User: A tryptophan on a loop marks this site on a SnoaL-like domain-containing protein. How does the antibody Fv meet it?

Target: MANQFEEVIAKAYTAFNERKIDNALSTMQPDVQWSKAWEGGYISGHDEIKKYWTRQWTEINPKVDPVGFNQRENGSLEVKVHQNVKDLQNNILFDGFVKHVYTFQNGLIKTMDIELVENN

Starting Fv: VH: QITLKESGPTLVKPTQTLTLTCSFSGFSSDSEFNSIGWIRQPPGKALEWLALIEGDEDLDHTTSLKTRLTISKDTSKNQVVLTMTNMDPVDTATYYCARVYFFWFIPIFFARIWGQGTTVTVSS VL: ELVLTQPPSVSAAPGQKVTISCSGSSSKVGNLGVSWYQQLPGTAPKLLIYDNRFRRSGIPDRFSGSKSGTSATLGITGLQTGDEADYYCGTVIPREKDVVFGGGTELTVL

In silico complex, binder last:
């Protein structure tokens, strides 16, 4: 059997890159917790994520490409992500790697956290 | 074209509360990514980061690690307000607001557009 | 605690090249985007370089940025007297929504 968690994540990233927000949200629990990495805490639920991403896309053009998967000992799924972010004038704002860490409940994304690529 | 301008008193006395306003234009007032940051520079010294506010008109006040600072946003006026309590002569500086790029999901920060600054002197 | 250390001053003649270093006190700088700012006398700082190597639109390509390990570098070729300014590096402290600036470098064009 293919790793269903990797398939769920790939679906989510593909949907995000295609701006098909309902397809991306279908990979997530209704009470999903989406990290506010730099601020701490979480954005909760589909409506708040949709609001956040829809606003984001009116200001910037992010692209998120998974380039590696690693299951941690605690059962969470670590995804190395190549992320390119441009402004609406096509200037690059960020082009680098970030780490997304996912947990799942009932086959859907329950939490997402963001970490630096290199763990000290 | 994006512009920012700081305004407020140029002289305050020790222990008073400083209130500075950053008036901005040229970007959407309802954008979650229109983050405004405050930086100060004491005379002849280096830049010092103070605080930021980000997002929508119904903002959480984002207080940095500094207990003396409060930031709020009034999107009906396109303004961000910095309040700093218990001013001391060492707080004498030029205060800048800037539009900063800060995103929750990537490790990026930079201050793309700066206001011209306002100089605040704290003395008796 | 993250500290960014810059030389207090550098100088070079018109037409020459200069580099300004920005050394981080922590290995975490290797994972953080460094930005560079120019402050001409009596003016507000101006962004030159962000995310280590990208020039802000409108900045001449004689300004360049790089990072190796815990050290970032601003390079300026073809020095002009108008480049005489203070230069600052800056980066972000993750999860604290806080920013650290270097102490600044005074560039003199002789």
């Amino acid at each position: 059997m293919a790793n269903q968690f990797e398939e769920v994540i790939a679906k989510a990233y593909t949907a995000f890159n295609e701006r098909k927000i309902d397809n991306a949200l279908s990979t997530m629990q209704p009470d999903v917790q989406w990290s506010k990495a730099w601020e701490g805490g979480y954005i909760s639920g589909h409506d708040e994520i949709k609001k956040y991403w829809t606003r984001q896309w009116t200001e910037i053009n992010p692209k998120v490409d998974p380039v590696g998967f690693n299951q941690r000992e605690n059962g969470s799924l670590e995804v190395k992500v190549h992320q390119n972010v441009k402004d609406l004038q096509n200037n690059i704002l960020f082009d680098g790697f970030v780490k997304h860490v996912y947990t799942f409940q009932n086959g859907l994304i329950k939490t997402m956290d963001i970490e630096l690529v290199e763990n000290n | 074209q994006i512009t920012l301008k700081e305004s407020g008193p140029t002289l305050v006395k020790p222990t008073q509360t400083l209130t500075l306003t950053c008036s901005f234009s040229g970007f959407s007032s309802d954008s979650e990514f229109n983050s405004i940051g405050w930086i100060r520079q004491p005379p002849g010294k280096a830049l010092e980061w103070l605080a930021l506010i980000e997002g929508d008109e119904d903002l959480d006040h984002t207080t940095s690690l500094k207990t003396r600072l409060t930031i709020s946003k009034d999107t009906s006026k396109n303004q961000v307000v910095l309040t700093m309590t218990n001013m001391d002569p060492v707080d004498t500086a030029t205060y800048y607001c800037a539009r900063v790029y800060f995103f929750w999901f990537i490790p990026i920060f930079f201050a793309r557009i700066w206001g011209q600054g306002t100089t605040v002197t704290v003395s008796s | 605690e993250l500290v960014l250390t810059q030389p207090p001053s550098v100088s070079a003649a018109p037409g020459q090249k200069v580099t300004i270093s920005c050394s981080g006190s922590s290995s975490k700088v290797g994972n953080l985007g460094v930005s560079w700012y120019q402050q001409l006398p009596g003016t507000a700082p101006k962004l030159l370089i962000y995310d280590n190597r990208f020039r802000r639109s409108g900045i001449p390509d004689r300004f360049s940025g790089s990072k190796s390990g815990t050290s970032a570098t601003l390079g300026i070729t073809g020095l002009q007297t108008g480049d005489e300014a203070d230069y600052y590096c800056g980066t972000v402290i993750p999860r604290e929504k806080d920013v650290v600036f270097g102490g600044g470098t005074e560039l003199t064009v002789l």

Model: All structures and binding outcomes here are computed predictions, with nothing measured experimentally. Numbering is sequential along each chain; antibody residues carry VH or VL, and the rest are the target's. CDR-H3 lies against that tryptophan, Trp38, and a hydrophobic strand surface including Val85, Leu93 and Phe94. CDR-H1 meets the helix from Tyr52 to Glu59, while CDR-L1 reaches the tail around Leu116.

User: What does VL Gly30→Arg do? This CDR-L1 glycine has no stable contact.

Model: The mutant comes out ahead in the prediction and becomes the current lead. Arginine rests against Glu118, and its backbone hydrogen-bonds to that of Asn119. VL Arg53 gains a bond to the Asp95 backbone, though a few other VL contacts go. A positive side chain probably suits this acidic tail.

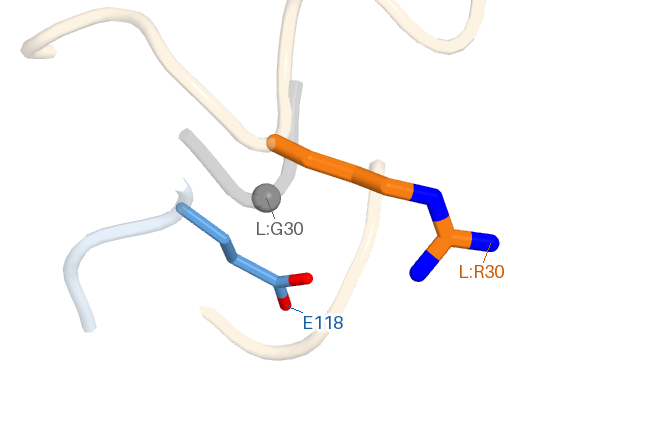
VL Gly30→Arg beside Glu118, with the old residue gray, the new one orange and the target blue. Here and below, any dashes link polar atoms that lie close in one sampled model; the discussion ignores those that don't recur across predictions.

User: And VL Pro94→Lys, where the CDR-L3 proline leans on Trp38?

Model: The modelled interface deteriorates sharply. Lysine only grazes Trp38, and the VL Arg53 bond disappears. A compact ring likely fits the indole better than a flexible, charged chain.

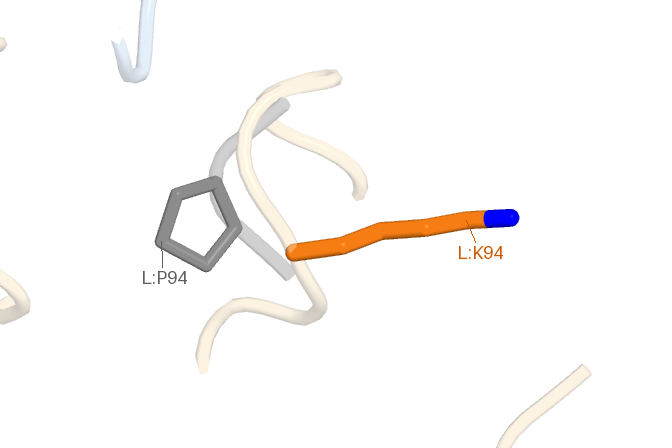
VL Pro94→Lys, with the old binder overlaid on the new pose.

User: In CDR-H3, VH Pro107 touches Trp38, Phe94 and Leu116. What about VH Pro107→Thr?

Model: It falls far behind in the prediction. No reliable pose emerges, so the new contacts are unknown. Proline may both shape the loop and fit this hydrophobic patch.

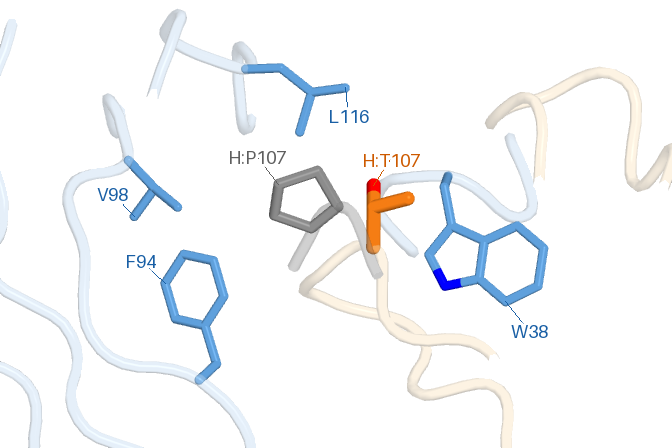
VH Pro107→Thr among Trp38, Phe94, Val98 and Leu116.

User: VH Trp104→Pro? This CDR-H3 tryptophan contacts Trp34, Ser35, Lys36 and Ile114, and both touches and hydrogen-bonds to Trp38 and Tyr52.

Model: The swap is predicted to impair binding severely, and the antibody cannot be placed with confidence. Proline presumably cannot replace the indole's broad surface and hydrogen-bond donor.

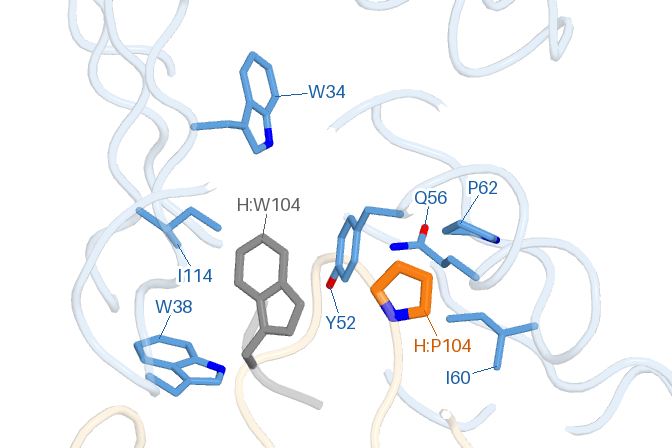
VH Trp104→Pro, overlaid on the earlier pose, near Trp34, Trp38 and Tyr52.

User: Its neighbour VH Phe105 sits against Gln56, Ile60 and Gln83. How does VH Phe105→Met fare?

Model: Far behind the current lead in the prediction. Methionine touches Val64 instead. Some contacts form elsewhere, but VH Tyr101 leaves Leu93 and VH Pro107 leaves Trp38, suggesting that the aromatic ring helps seat the whole loop.

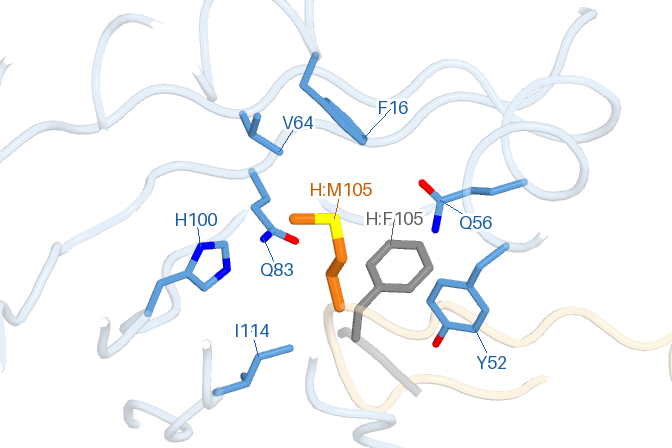
VH Phe105→Met with Gln56, Val64 and Gln83.

User: What of VH Phe33→Lys in CDR-H1, where the ring lies along Arg55, Gln56 and Glu59?

Model: Predicted binding suffers greatly, and there is no trustworthy pose to inspect. Lysine could in principle pair with Glu59, but losing the ring's packing probably matters more.

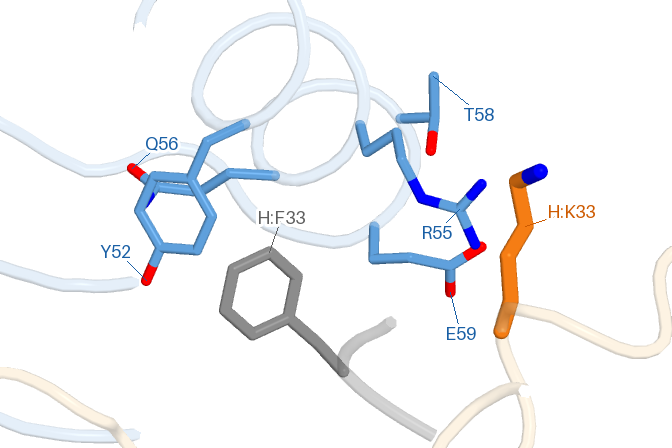
VH Phe33→Lys, overlaid on the earlier pose, beside Arg55, Gln56 and Glu59.

User: VL Asp51 in CDR-L2 touches Phe94. What follows from VL Asp51→Tyr?

Model: The modelled interface deteriorates. Tyrosine keeps Phe94 and reaches Asn119, but VL Arg53 loses its bond to Asp95. The extra bulk may unsettle this loop.

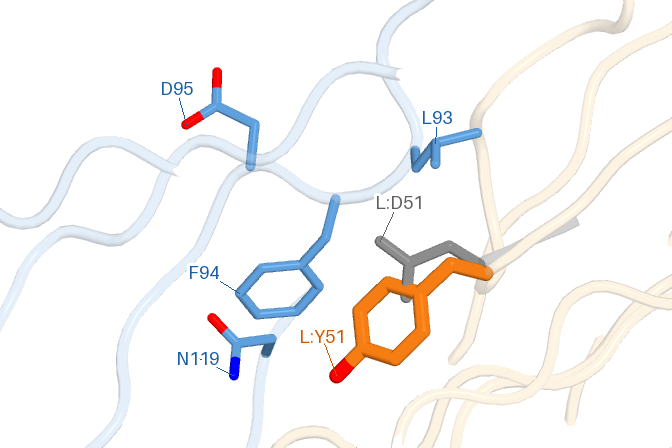
VL Asp51→Tyr near Phe94, Asp95 and Asn119.

User: How about VH Phe33→Ser, again replacing the ring on Arg55, Gln56 and Glu59?

Model: This mutant comes out behind in the prediction. Serine makes no lasting contact. Together with the lysine result, that suggests the helix favors a broad nonpolar face.

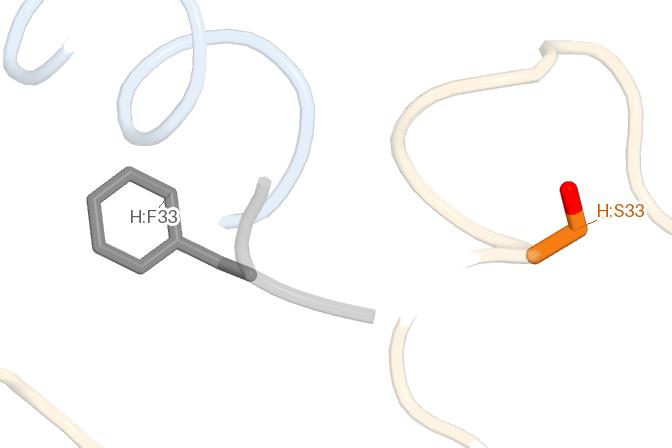
VH Phe33→Ser, with the old binder overlaid on the new pose.

User: And VL Asn31→Glu? This CDR-L1 asparagine touches Leu116 and Val117 and bonds to the Glu118 backbone.

Model: It is predicted to improve binding, and joins VL Arg30 in the current lead. Glutamate retains Leu116 and Val117 without the backbone bond. Elsewhere, VL Tyr50 regains its packing against Ile92, and VH Trp104 loses its bond to Tyr52. These contacts do not clearly explain the gain.

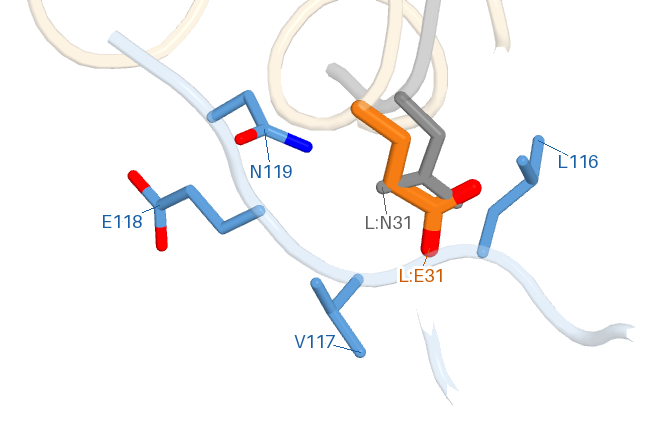
VL Asn31→Glu alongside Leu116, Val117 and Glu118.

User: VH Trp104 now contacts Lys36, Trp38 and Glu39, hydrogen-bonding to the latter two. What does VH Trp104→Pro do in this setting?

Model: The mutant trails the current lead in the prediction. Proline touches only Tyr52, while VH Tyr101 loses Leu93 and VH Phe105 loses Gln83. The swap seems to disturb neighbouring parts of CDR-H3 too.

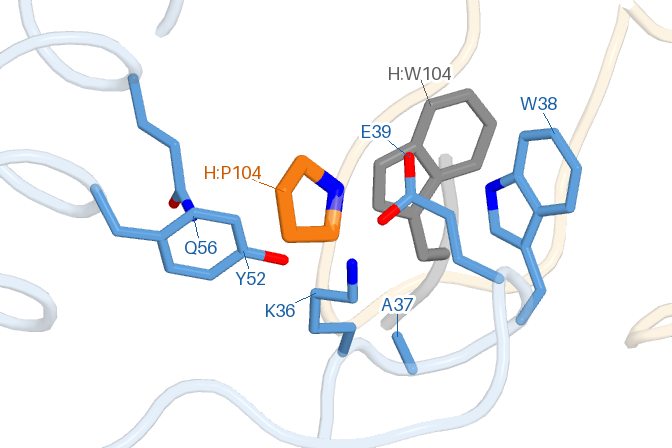
VH Trp104→Pro with Lys36, Trp38, Glu39 and Tyr52.

User: What about VH Pro107→Phe, at the proline between Trp38, Phe94 and Leu116?

Model: The modelled interface deteriorates greatly. Phenylalanine meets Ala37, Trp38, Ile114 and Leu116 but misses Phe94, and VH Ile108 leaves Leu93. Given the threonine result, proline's particular shape probably counts for more than hydrophobic area.

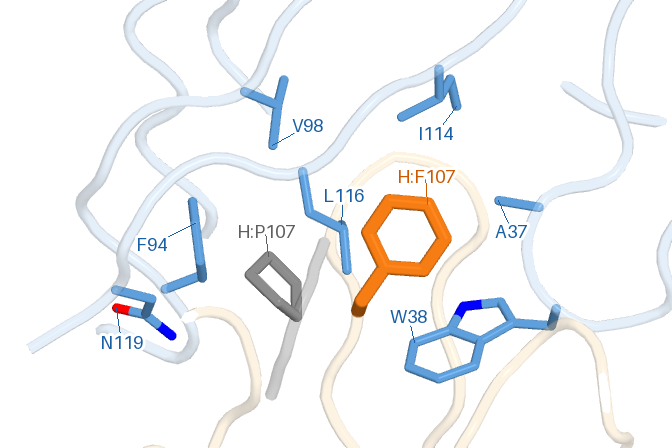
VH Pro107→Phe amid Trp38, Phe94, Ile114 and Leu116.

User: VL Glu31 rests on Leu116 and Val117. How does VL Glu31→Trp compare?

Model: It comes out behind in the prediction. Tryptophan keeps both partners and adds Glu118, and VH Glu32 forms a salt bridge with Arg55, so the contacts leave the setback unexplained.

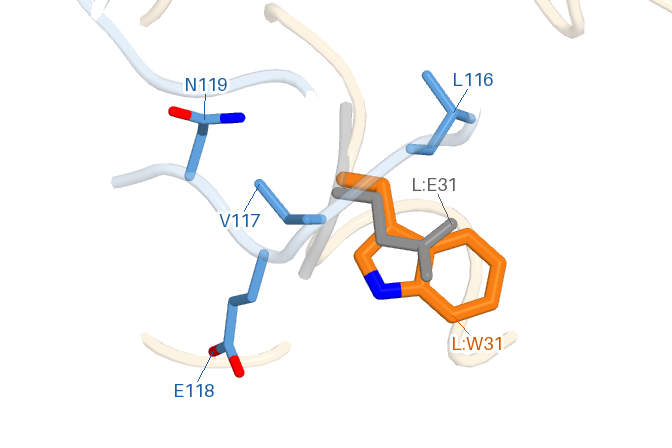
VL Glu31→Trp beside Leu116, Val117 and Glu118.

User: And VH Phe110→Leu, where the CDR-H3 ring just brushes Leu93?

Model: Predicted binding is essentially unchanged, and the swap is not kept. Leucine has no persistent partner, while CDR-H1 gains contacts with Tyr52 and Arg55. This position appears peripheral.

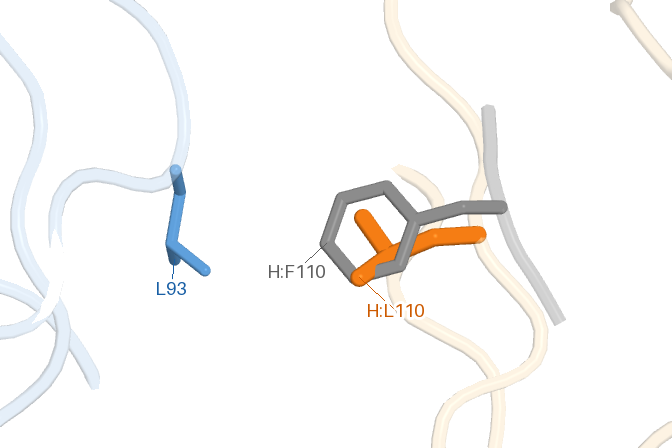
VH Phe110→Leu near Leu93.

User: What does VL Glu31→Leu do at the glutamate touching Leu116 and Val117?

Model: It is predicted to impair binding. Leucine holds both and adds Glu118; VH Ile106 gains a backbone bond to Trp38, while VL Arg53 loses its bond to Asp95. Both hydrophobic replacements trail glutamate, perhaps because this spot is partly exposed to water.

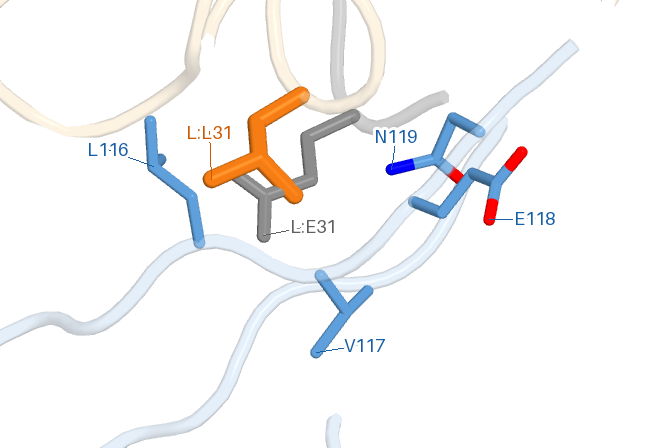
VL Glu31→Leu with Leu116, Val117 and Glu118.

User: How about VL Pro94→Glu, replacing the proline against Trp38?

Model: The modelled interface deteriorates. Glutamate only skims Trp38 and Leu116, and CDR-H3 loses packing with Gln56, Ile60 and Val85. Since either charge does worse here, the missing proline ring is the likelier cause.

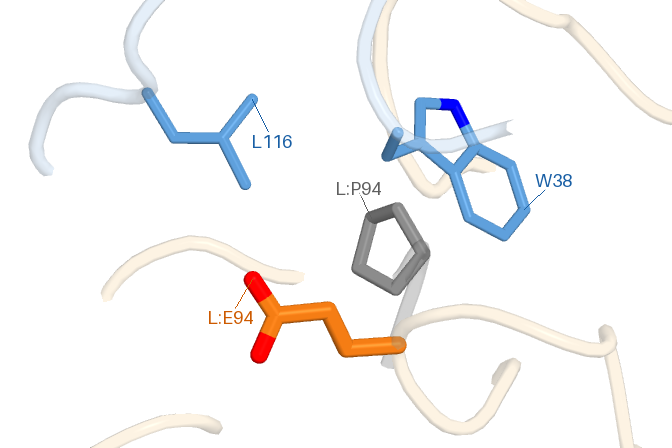
VL Pro94→Glu near Trp38 and Leu116.

User: VH Phe102 in CDR-H3 also lies against Trp38. What happens with VH Phe102→Ile?

Model: The modelled interface improves, and the swap enters the current lead. Isoleucine has no consistent target contact; VH Ser31 picks up Glu59, and VH Ile108 loses Leu93. A smaller, branched residue might help the loop settle, but the contacts give no clear reason.

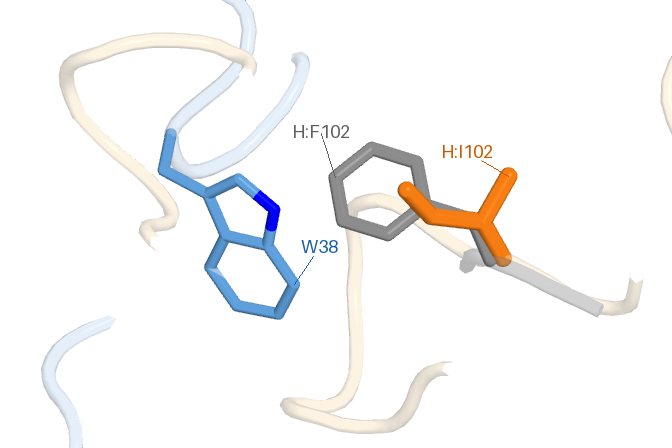
VH Phe102→Ile beside Trp38.

User: And VH Phe105→Gln, at the ring touching Gln56, Ile60 and Gln83?

Model: The prediction puts it behind. Glutamine trades those partners for Ile114, although CDR-H1 gains contacts with the helix. Like methionine, this flexible chain seems unable to hold the ring's place.

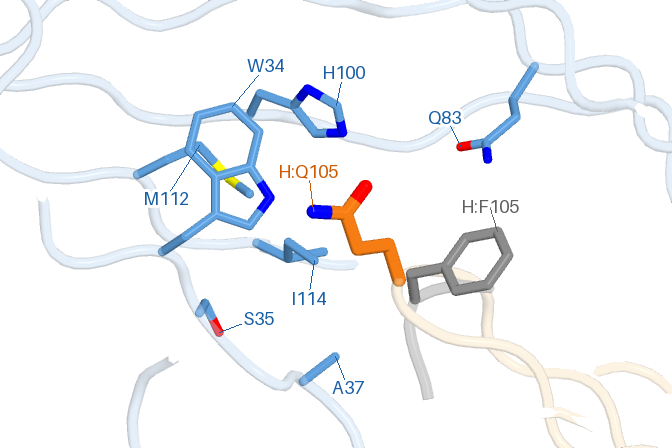
VH Phe105→Gln among Trp34, Gln83 and Ile114.

User: Which design is best overall?

Model: The one carrying VL Gly30→Arg + VL Asn31→Glu + VH Phe102→Ile, which comes out far ahead of the start in the prediction. Its interface is confidently modelled and includes a salt bridge from VL Arg30 to Glu118.

Final Fv: VH: QITLKESGPTLVKPTQTLTLTCSFSGFSSDSEFNSIGWIRQPPGKALEWLALIEGDEDLDHTTSLKTRLTISKDTSKNQVVLTMTNMDPVDTATYYCARVYIFWFIPIFFARIWGQGTTVTVSS VL: ELVLTQPPSVSAAPGQKVTISCSGSSSKVRELGVSWYQQLPGTAPKLLIYDNRFRRSGIPDRFSGSKSGTSATLGITGLQTGDEADYYCGTVIPREKDVVFGGGTELTVL

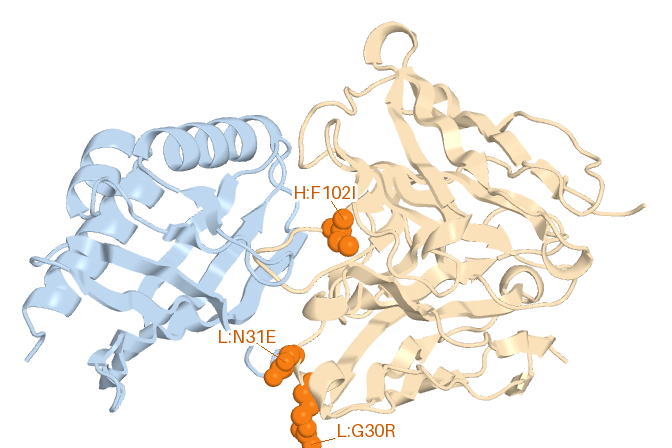
The final complex, with the target pale blue, the binder pale orange and the changed side chains as orange spheres.

User: So what does this target want from a binder?

Model: The predictions favor a hydrophobic CDR-H3 of specific shape: tryptophan at VH 104 against Trp38 and Glu39, phenylalanine at VH 105 against Gln56, Ile60 and Gln83, and proline at VH 107 over Phe94 and Leu116. Around it, they favor the ring of VH Phe33 on the helix and VL Pro94 on Trp38. The tail prefers arginine at VL 30 and glutamate at VL 31, while VH 102 does better with isoleucine than phenylalanine.

They argue against replacing those central rings and prolines, placing tyrosine at VL 51, or putting large hydrophobic residues at VL 31, even when the new side chain touches more of the target.